Client: The target is the DUF2846 domain-containing protein from Marinagarivorans algicola.

Target sequence: MKYLYILFLSAALMACSTTPKNAKTFTDTAIGVPDDKRAVIILYRKTVPPLAYSVKALVDGNLVAKLPNKSFTWLYVEPGEHEVKFSWPVFALMLGQKKKVTVEAGRYYFFELGGDMNYAIGTAYITHSVSAGTYQVKADDVRACCKYIRAN

Starting binder: GPSLREQLAVAEEFIEATERAIGRDDTPALRRDLAFYHVMRRGILLEMRRRGIATPADEAALQ

The predicted pose of the binder on its target:
């Protein structure tokens, strides 16, 4: 019984950096359809350093999902101003990346965590960004890269 | 911003976490990330040396 809990906890920790094997693609996920009262936000991450960690994706300060590499989630939001934030859980010194947007009912809004490894003379560093886009601009990106993580 | 000692701790955490991830699934992408974090760590150590705040342990890490 003691070793069963240890094995279970180890498996859960390993799942933080990669998607589950049975996770659905964007095409196979029953993503909400925006209507006259609601927009749909899609939050996603391709392969973004640091690769060993999942990132917290938050909307209006609420945790939506922990996103491993090559993953997405979705949620309904009401029209109006919202804040999308990506936050790293283990590093207080790595500030989250955030973006405020005003959304309209009846539309999809995609938010991508981006990041780069940068080399300079005598140093190296990671940068992160949040990129917003429409269905037409970003849906193929998510479709090609990403598996579904259930929203909290 | 964060001190050099804090930045060094982050780089070392990245190395350790990436080594654990490689232990689970050894991929070229993780190996490239690991190499990047070693460059980051070395750059921080060299700056600590330049500022005169490198400890003997830091100097040993540069060897």

Consultant: All the structures and binding changes here are computed predictions, unconfirmed by measurement.

Client: The binder's Phe36, in helix 2, rests against the target's Met117, Asn118, Tyr119, Ala124, Tyr125 and Ile126. Does F36Y strengthen binding?

Consultant: No, predicted binding gets far weaker, and the mutant has no reliable pose. Tyrosine adds only a hydroxyl, so I infer that this site has little room for a polar tip on the ring.

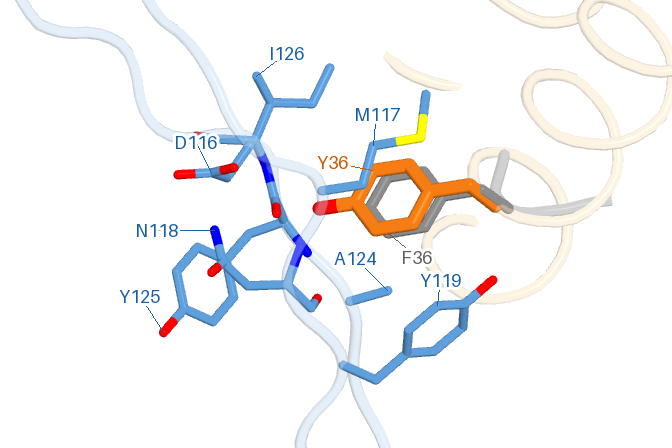
F36Y overlaid on the earlier pose near target Met117, Tyr119 and Ile126, with the old side chain gray, the new one orange and target residues blue. Here and below, any dashes link polar atoms that lie close in one sampled model; the discussion ignores those that don't recur across predictions.

Client: Binder Arg24, in helix 1, makes no lasting contact with the target. Will the target be bound less tightly after R24M?

Consultant: No, about equally tightly in the prediction. Methionine finds no steady partner either, which probably explains why losing the charge matters so little. The starting binder remains the working design.

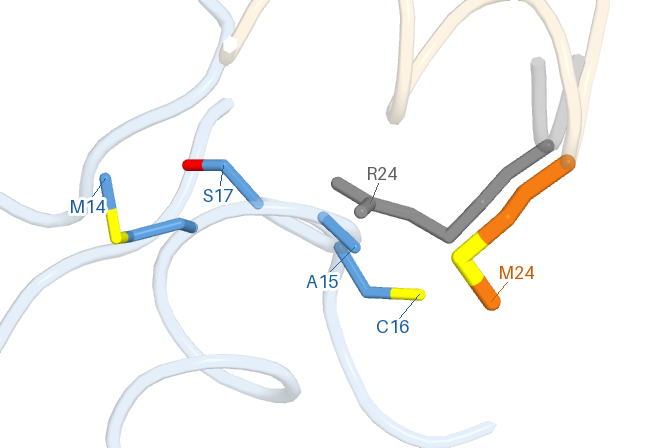
R24M with target Met14, Ala15, Cys16 and Ser17.

Client: Binder Met40, in helix 2, lies against the target's Ala124, Tyr125 and Ile126. True or false: with M40N, the binder no longer binds as well as the working design.

Consultant: True, it is expected to bind far less well, with no dependable placement on the target. Asparagine is short and polar, and likely cannot cover this strand as methionine does.

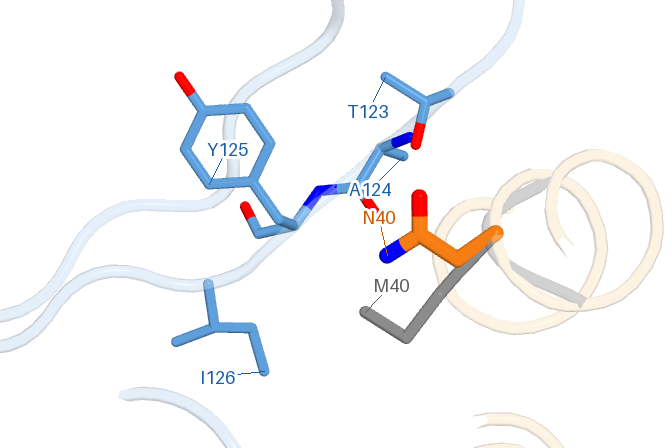
M40N overlaid on the earlier pose, with target Ala124, Tyr125 and Ile126.

Client: Binder Asp33, also in helix 2, touches the target's Leu51 and Met117. Would D33L disrupt binding?

Consultant: Yes, modelled binding is severely disrupted, and no convincing complex emerges. Leucine might seem suited to two hydrophobic neighbours, but the loss suggests that the carboxylate supplies a polar interaction that leucine cannot.

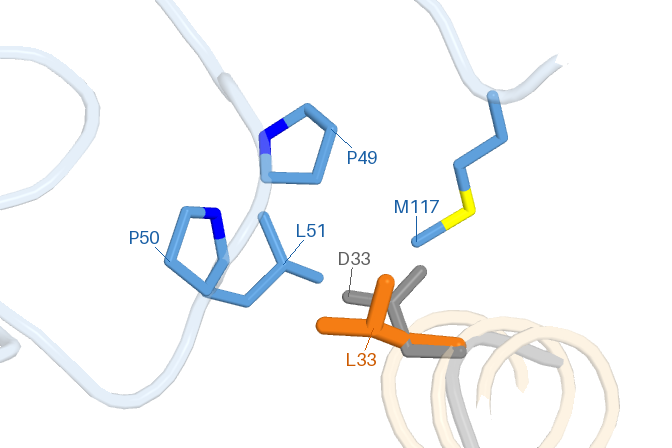
D33L overlaid on the earlier pose, with target Pro49, Pro50, Leu51 and Met117.

Client: Binder Ala29, early in helix 2, only grazes the target's Leu51. Tell me whether the A29D mutant gains or loses affinity.

Consultant: It gains a great deal of predicted affinity and becomes the working design. Asp29 just brushes the target's Thr47 and Leu51, while binder Phe36 loses touch with Asn118, so the contacts don't explain the gain. One possibility is that aspartate stabilises the start of the helix, where negative charge is often favorable.

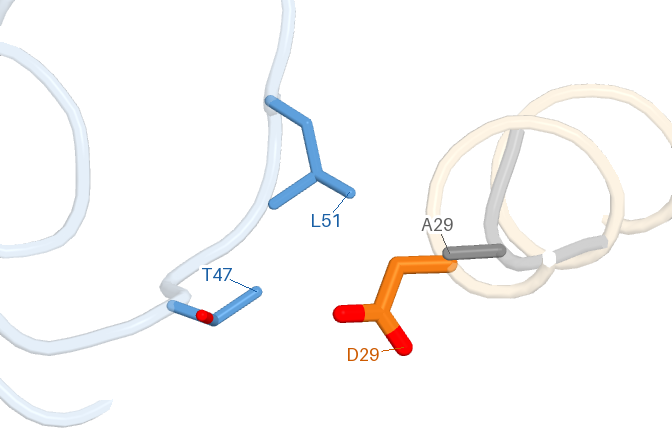
A29D with target Thr47 and Leu51.

Client: With Asp29 in place, binder Met40 contacts the target's Ala124. Does M40W strengthen binding?

Consultant: No, computed binding gets weaker. Tryptophan still meets Ala124 but picks up no other partner. Its broad, rigid ring probably fits here less comfortably than a flexible chain.

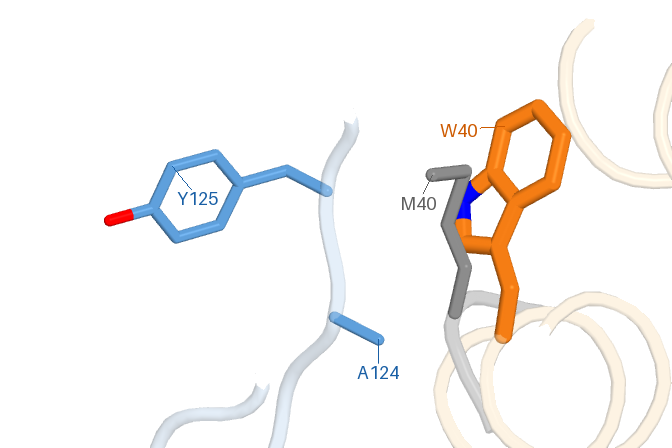
M40W with target Ala124 and Tyr125.

Client: In the working design, binder Asp33 touches the target's Leu51 and Met117 and hydrogen-bonds to the Leu51 backbone. Will the target be bound less tightly after D33E?

Consultant: No, more tightly, according to the prediction. Glutamate keeps those interactions and also reaches the target's Pro49 and Pro50. Its extra methylene plausibly lets it lie along the loop while holding the hydrogen bond.

Other contacts shift too: binder Pro2 and Gln7 gain the target's Met94, Val10 trades Leu93 for Phe91, Phe14 leaves Met94, and Tyr37 leaves Pro50. The working design now carries A29D and D33E.

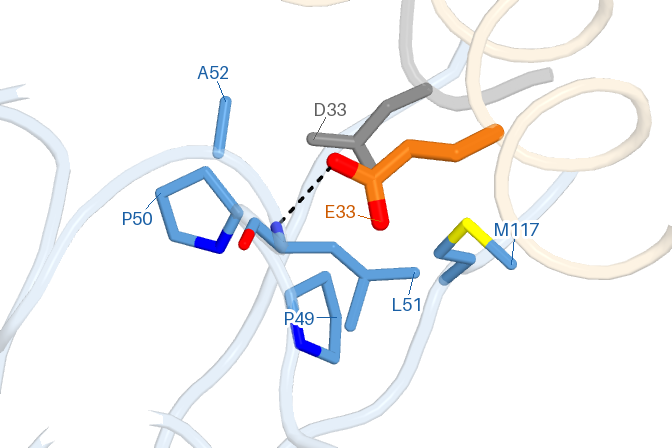
D33E with target Pro49, Pro50, Leu51 and Met117.

Client: Binder Val39, in helix 2, sits against the target's Tyr119 and Ala124. True or false: with V39Q, the binder no longer binds as well as the working design.

Consultant: True, it is predicted to bind much less well. Glutamine keeps Tyr119 but loses Ala124, and binder Pro2, Gln7 and Val10 come off the target's Met94 as Phe14 moves onto it. A compact, nonpolar side chain seems to fit this spot better than a longer amide.

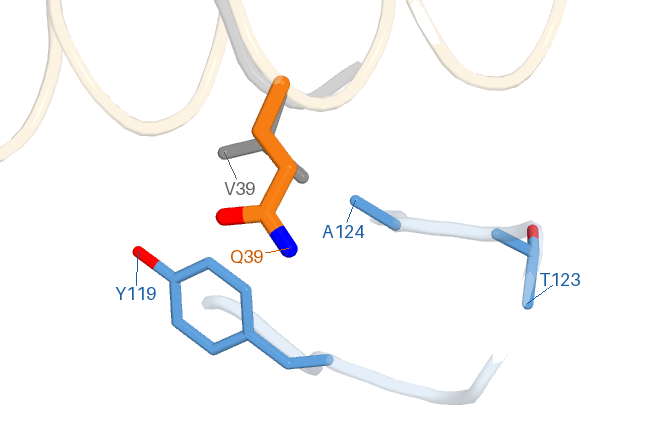
V39Q with target Tyr119, Thr123 and Ala124.

Client: Binder Phe36 now contacts the target's Met117 through Tyr119 and Ala124 through Ile126. With Asp29 and Glu33 present, would F36Y disrupt binding?

Consultant: Yes, predicted binding is badly disrupted. This time there is a pose, but tyrosine retains only Met117 and Tyr119, and the contacts of helix 1 rearrange. The hydroxyl apparently keeps the ring from settling between the target's strands, which would account for the loss in both backgrounds.

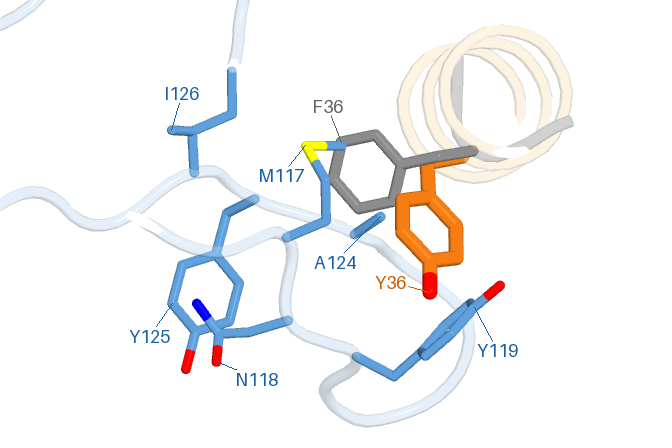
F36Y with target Met117, Tyr119, Ala124 and Ile126.

Client: Binder Glu16, in helix 1, has no stable partner on the target. Tell me whether the E16D mutant gains or loses affinity.

Consultant: Neither; computed affinity is essentially unchanged. Aspartate also stays clear of the target, though binder Glu13 loses its contact with Phe91. Shortening a side chain outside the interface while keeping its charge seems to matter little. The working design keeps Glu16.

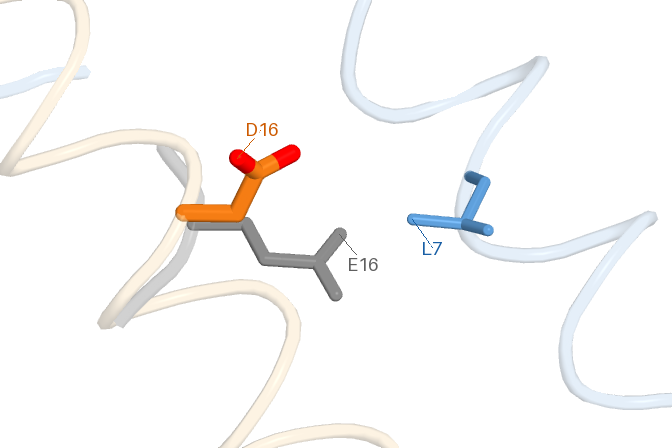
E16D with target Leu7.

Client: Binder Glu33 lies along the target's Pro49, Pro50, Leu51 and Met117, hydrogen-bonding to the Leu51 backbone. Does E33M strengthen binding?

Consultant: No, binding is expected to be far weaker, and the mutant cannot be placed with confidence. Methionine has the length but not the carboxylate. Together with the leucine result, this suggests that the backbone hydrogen bond is central and hydrophobic contact cannot replace it.

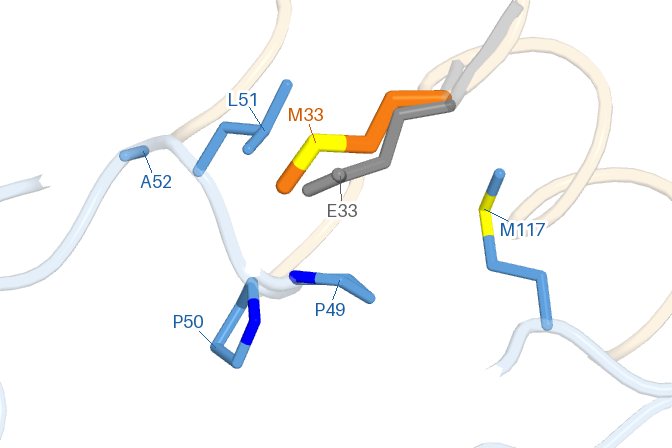
E33M overlaid on the earlier pose, with target Pro49, Pro50, Leu51 and Met117.

Client: Binder Tyr37, in helix 2, leans on the target's Ile126. Will the target be bound less tightly after Y37W?

Consultant: No, about as tightly in the model. Tryptophan keeps Ile126 and adds Met94. Meanwhile binder Pro2 and Gln7 lose Met94, Val10 trades Phe91 for Ala92 and Leu93, and Phe14 gains Ala92. The gains and losses may cancel, and either ring appears to serve. Tyr37 stays.

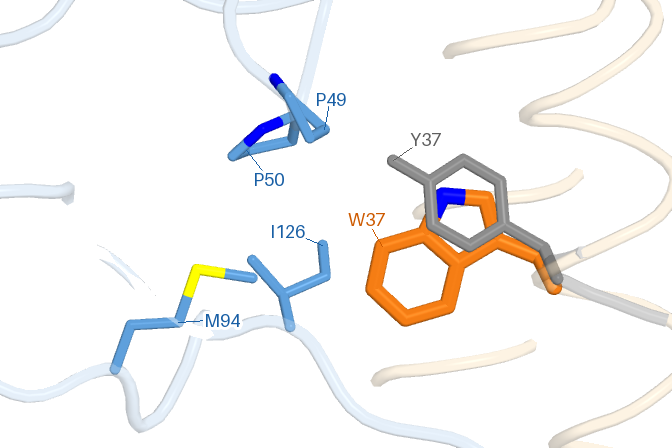
Y37W with target Pro49, Pro50, Met94 and Ile126.

Client: Back to binder Met40, which rests on the target's Ala124. True or false: with M40R, the binder no longer binds as well as the working design.

Consultant: False; it is predicted to bind about as well. Arginine keeps the Ala124 contact and adds a hydrogen bond to that residue's backbone, while helix 1 contacts shift as they do with Y37W. Given the asparagine and tryptophan results, this position seems to need a long, flexible chain and to tolerate a charged tip. Met40 is retained.

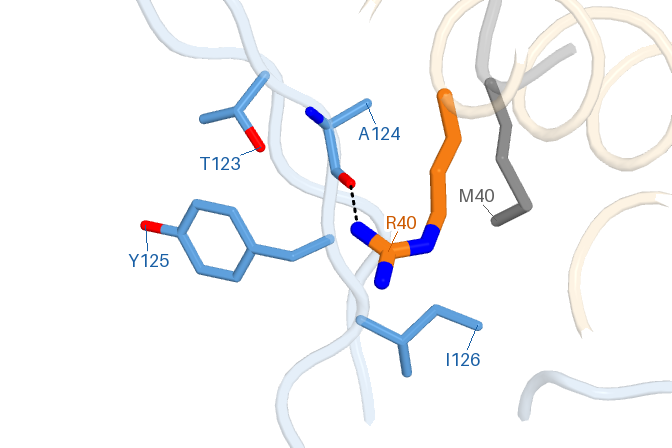
M40R with target Thr123, Ala124, Tyr125 and Ile126.

Client: Binder Phe14, in helix 1, nestles against the target's Tyr53, Phe91 and Leu95. Would F14W disrupt binding?

Consultant: Yes, modelled binding suffers greatly. Tryptophan keeps Tyr53 and Phe91, loses Leu95 and reaches Pro50 and Ile126. Touching more residues need not mean fitting better, and the larger ring is probably too bulky for this hydrophobic site.

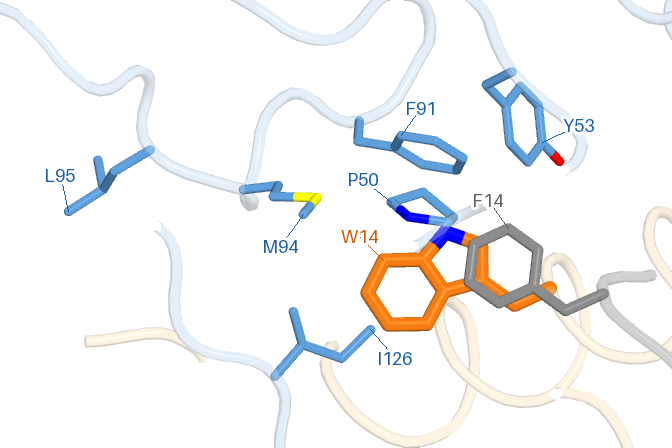
F14W with target Pro50, Tyr53, Phe91, Leu95 and Ile126.

Client: Binder Asp29 makes only glancing contact with the target's Thr47 and Leu51. Tell me whether the D29F mutant gains or loses affinity.

Consultant: It loses predicted affinity. Phenylalanine merely skims the same residues, and helix 1 contacts shift, with binder Pro2 and Gln7 leaving the target's Met94. Aspartate outperforms both alanine and phenylalanine, so its charge or polarity may be what helps, though the local contacts don't show how.

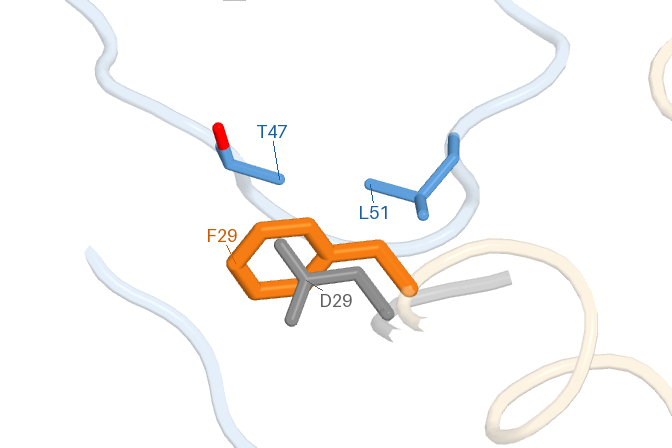
D29F with target Thr47 and Leu51.

Client: Binder Ala21, in helix 1, lightly touches the target's Ala52. Does A21I strengthen binding?

Consultant: No, computed binding gets weaker, even though isoleucine presses against the target's Ala52 and Met14. The added contacts don't account for that. The branched side chain may crowd this edge of the interface, or suit the helix less well than alanine.

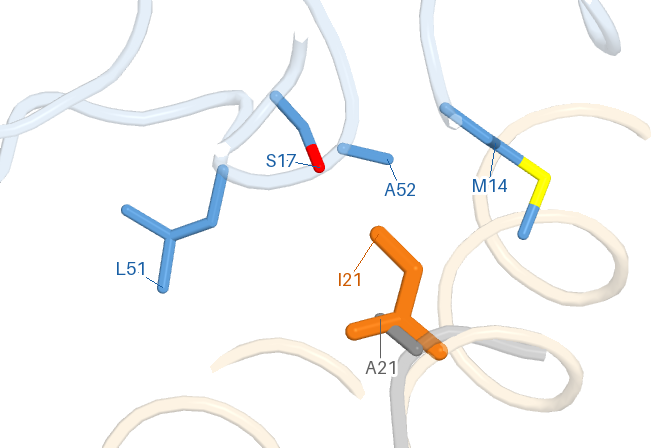
A21I with target Met14, Ser17, Leu51 and Ala52.

Client: Binder Arg20, in helix 1, has no persistent contact with the target. Will the target be bound less tightly after R20H?

Consultant: Yes, less tightly, the prediction says. Histidine picks up the target's Met14, while binder Pro2 and Gln7 lose Met94. The cause is uncertain, but histidine is a poorer helix former than arginine and may unsettle helix 1.

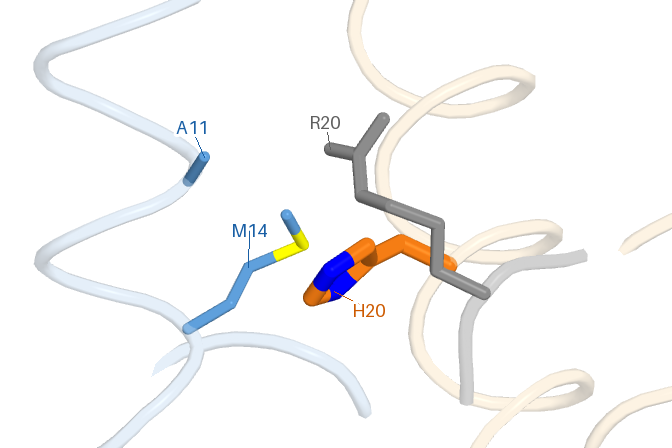
R20H with target Ala11 and Met14.

Client: Which design comes out best overall?

Consultant: The one carrying A29D and D33E. It is predicted to bind far better than the starting binder, with a confidently modelled interface.

Final sequence: GPSLREQLAVAEEFIEATERAIGRDDTPDLRRELAFYHVMRRGILLEMRRRGIATPADEAALQ

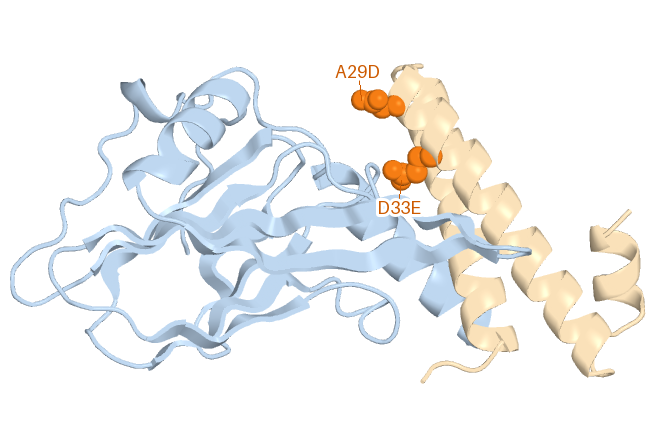
The whole final complex, with the target pale blue, the binder pale orange and the side chains at 29 and 33 as orange spheres.

Client: What does this target want from a binder?

Consultant: The predictions favor a closely fitted hydrophobic face with a polar anchor. On the binder's helix 2, that anchor is an acid at 33, preferably glutamate, hydrogen-bonding to the target's Leu51 backbone. They also favor phenylalanine at 36 against the strands bearing Met117 and Ile126, compact valine at 39, and long, flexible methionine or arginine at 40 over Ala124. Position 37 accepts tyrosine or tryptophan, and aspartate is preferred at 29 despite its faint contact.

On helix 1, they favor phenylalanine at 14, against the target's Tyr53, Phe91 and Leu95. Binder Glu13 hydrogen-bonds to Tyr53 and Val10 meets Phe91 and Met94, though neither is tested by mutation. Positions 16 and 24 tolerate the changes tried.

The predictions argue against hydrophobic replacements at 29 and 33, a hydroxyl at 36, glutamine at 39, asparagine at 40, and tryptophan at 14 or 40. Isoleucine at 21 and histidine at 20 both reach the target's Met14 yet lower predicted binding, so an extra contact alone is no reason to keep a mutation.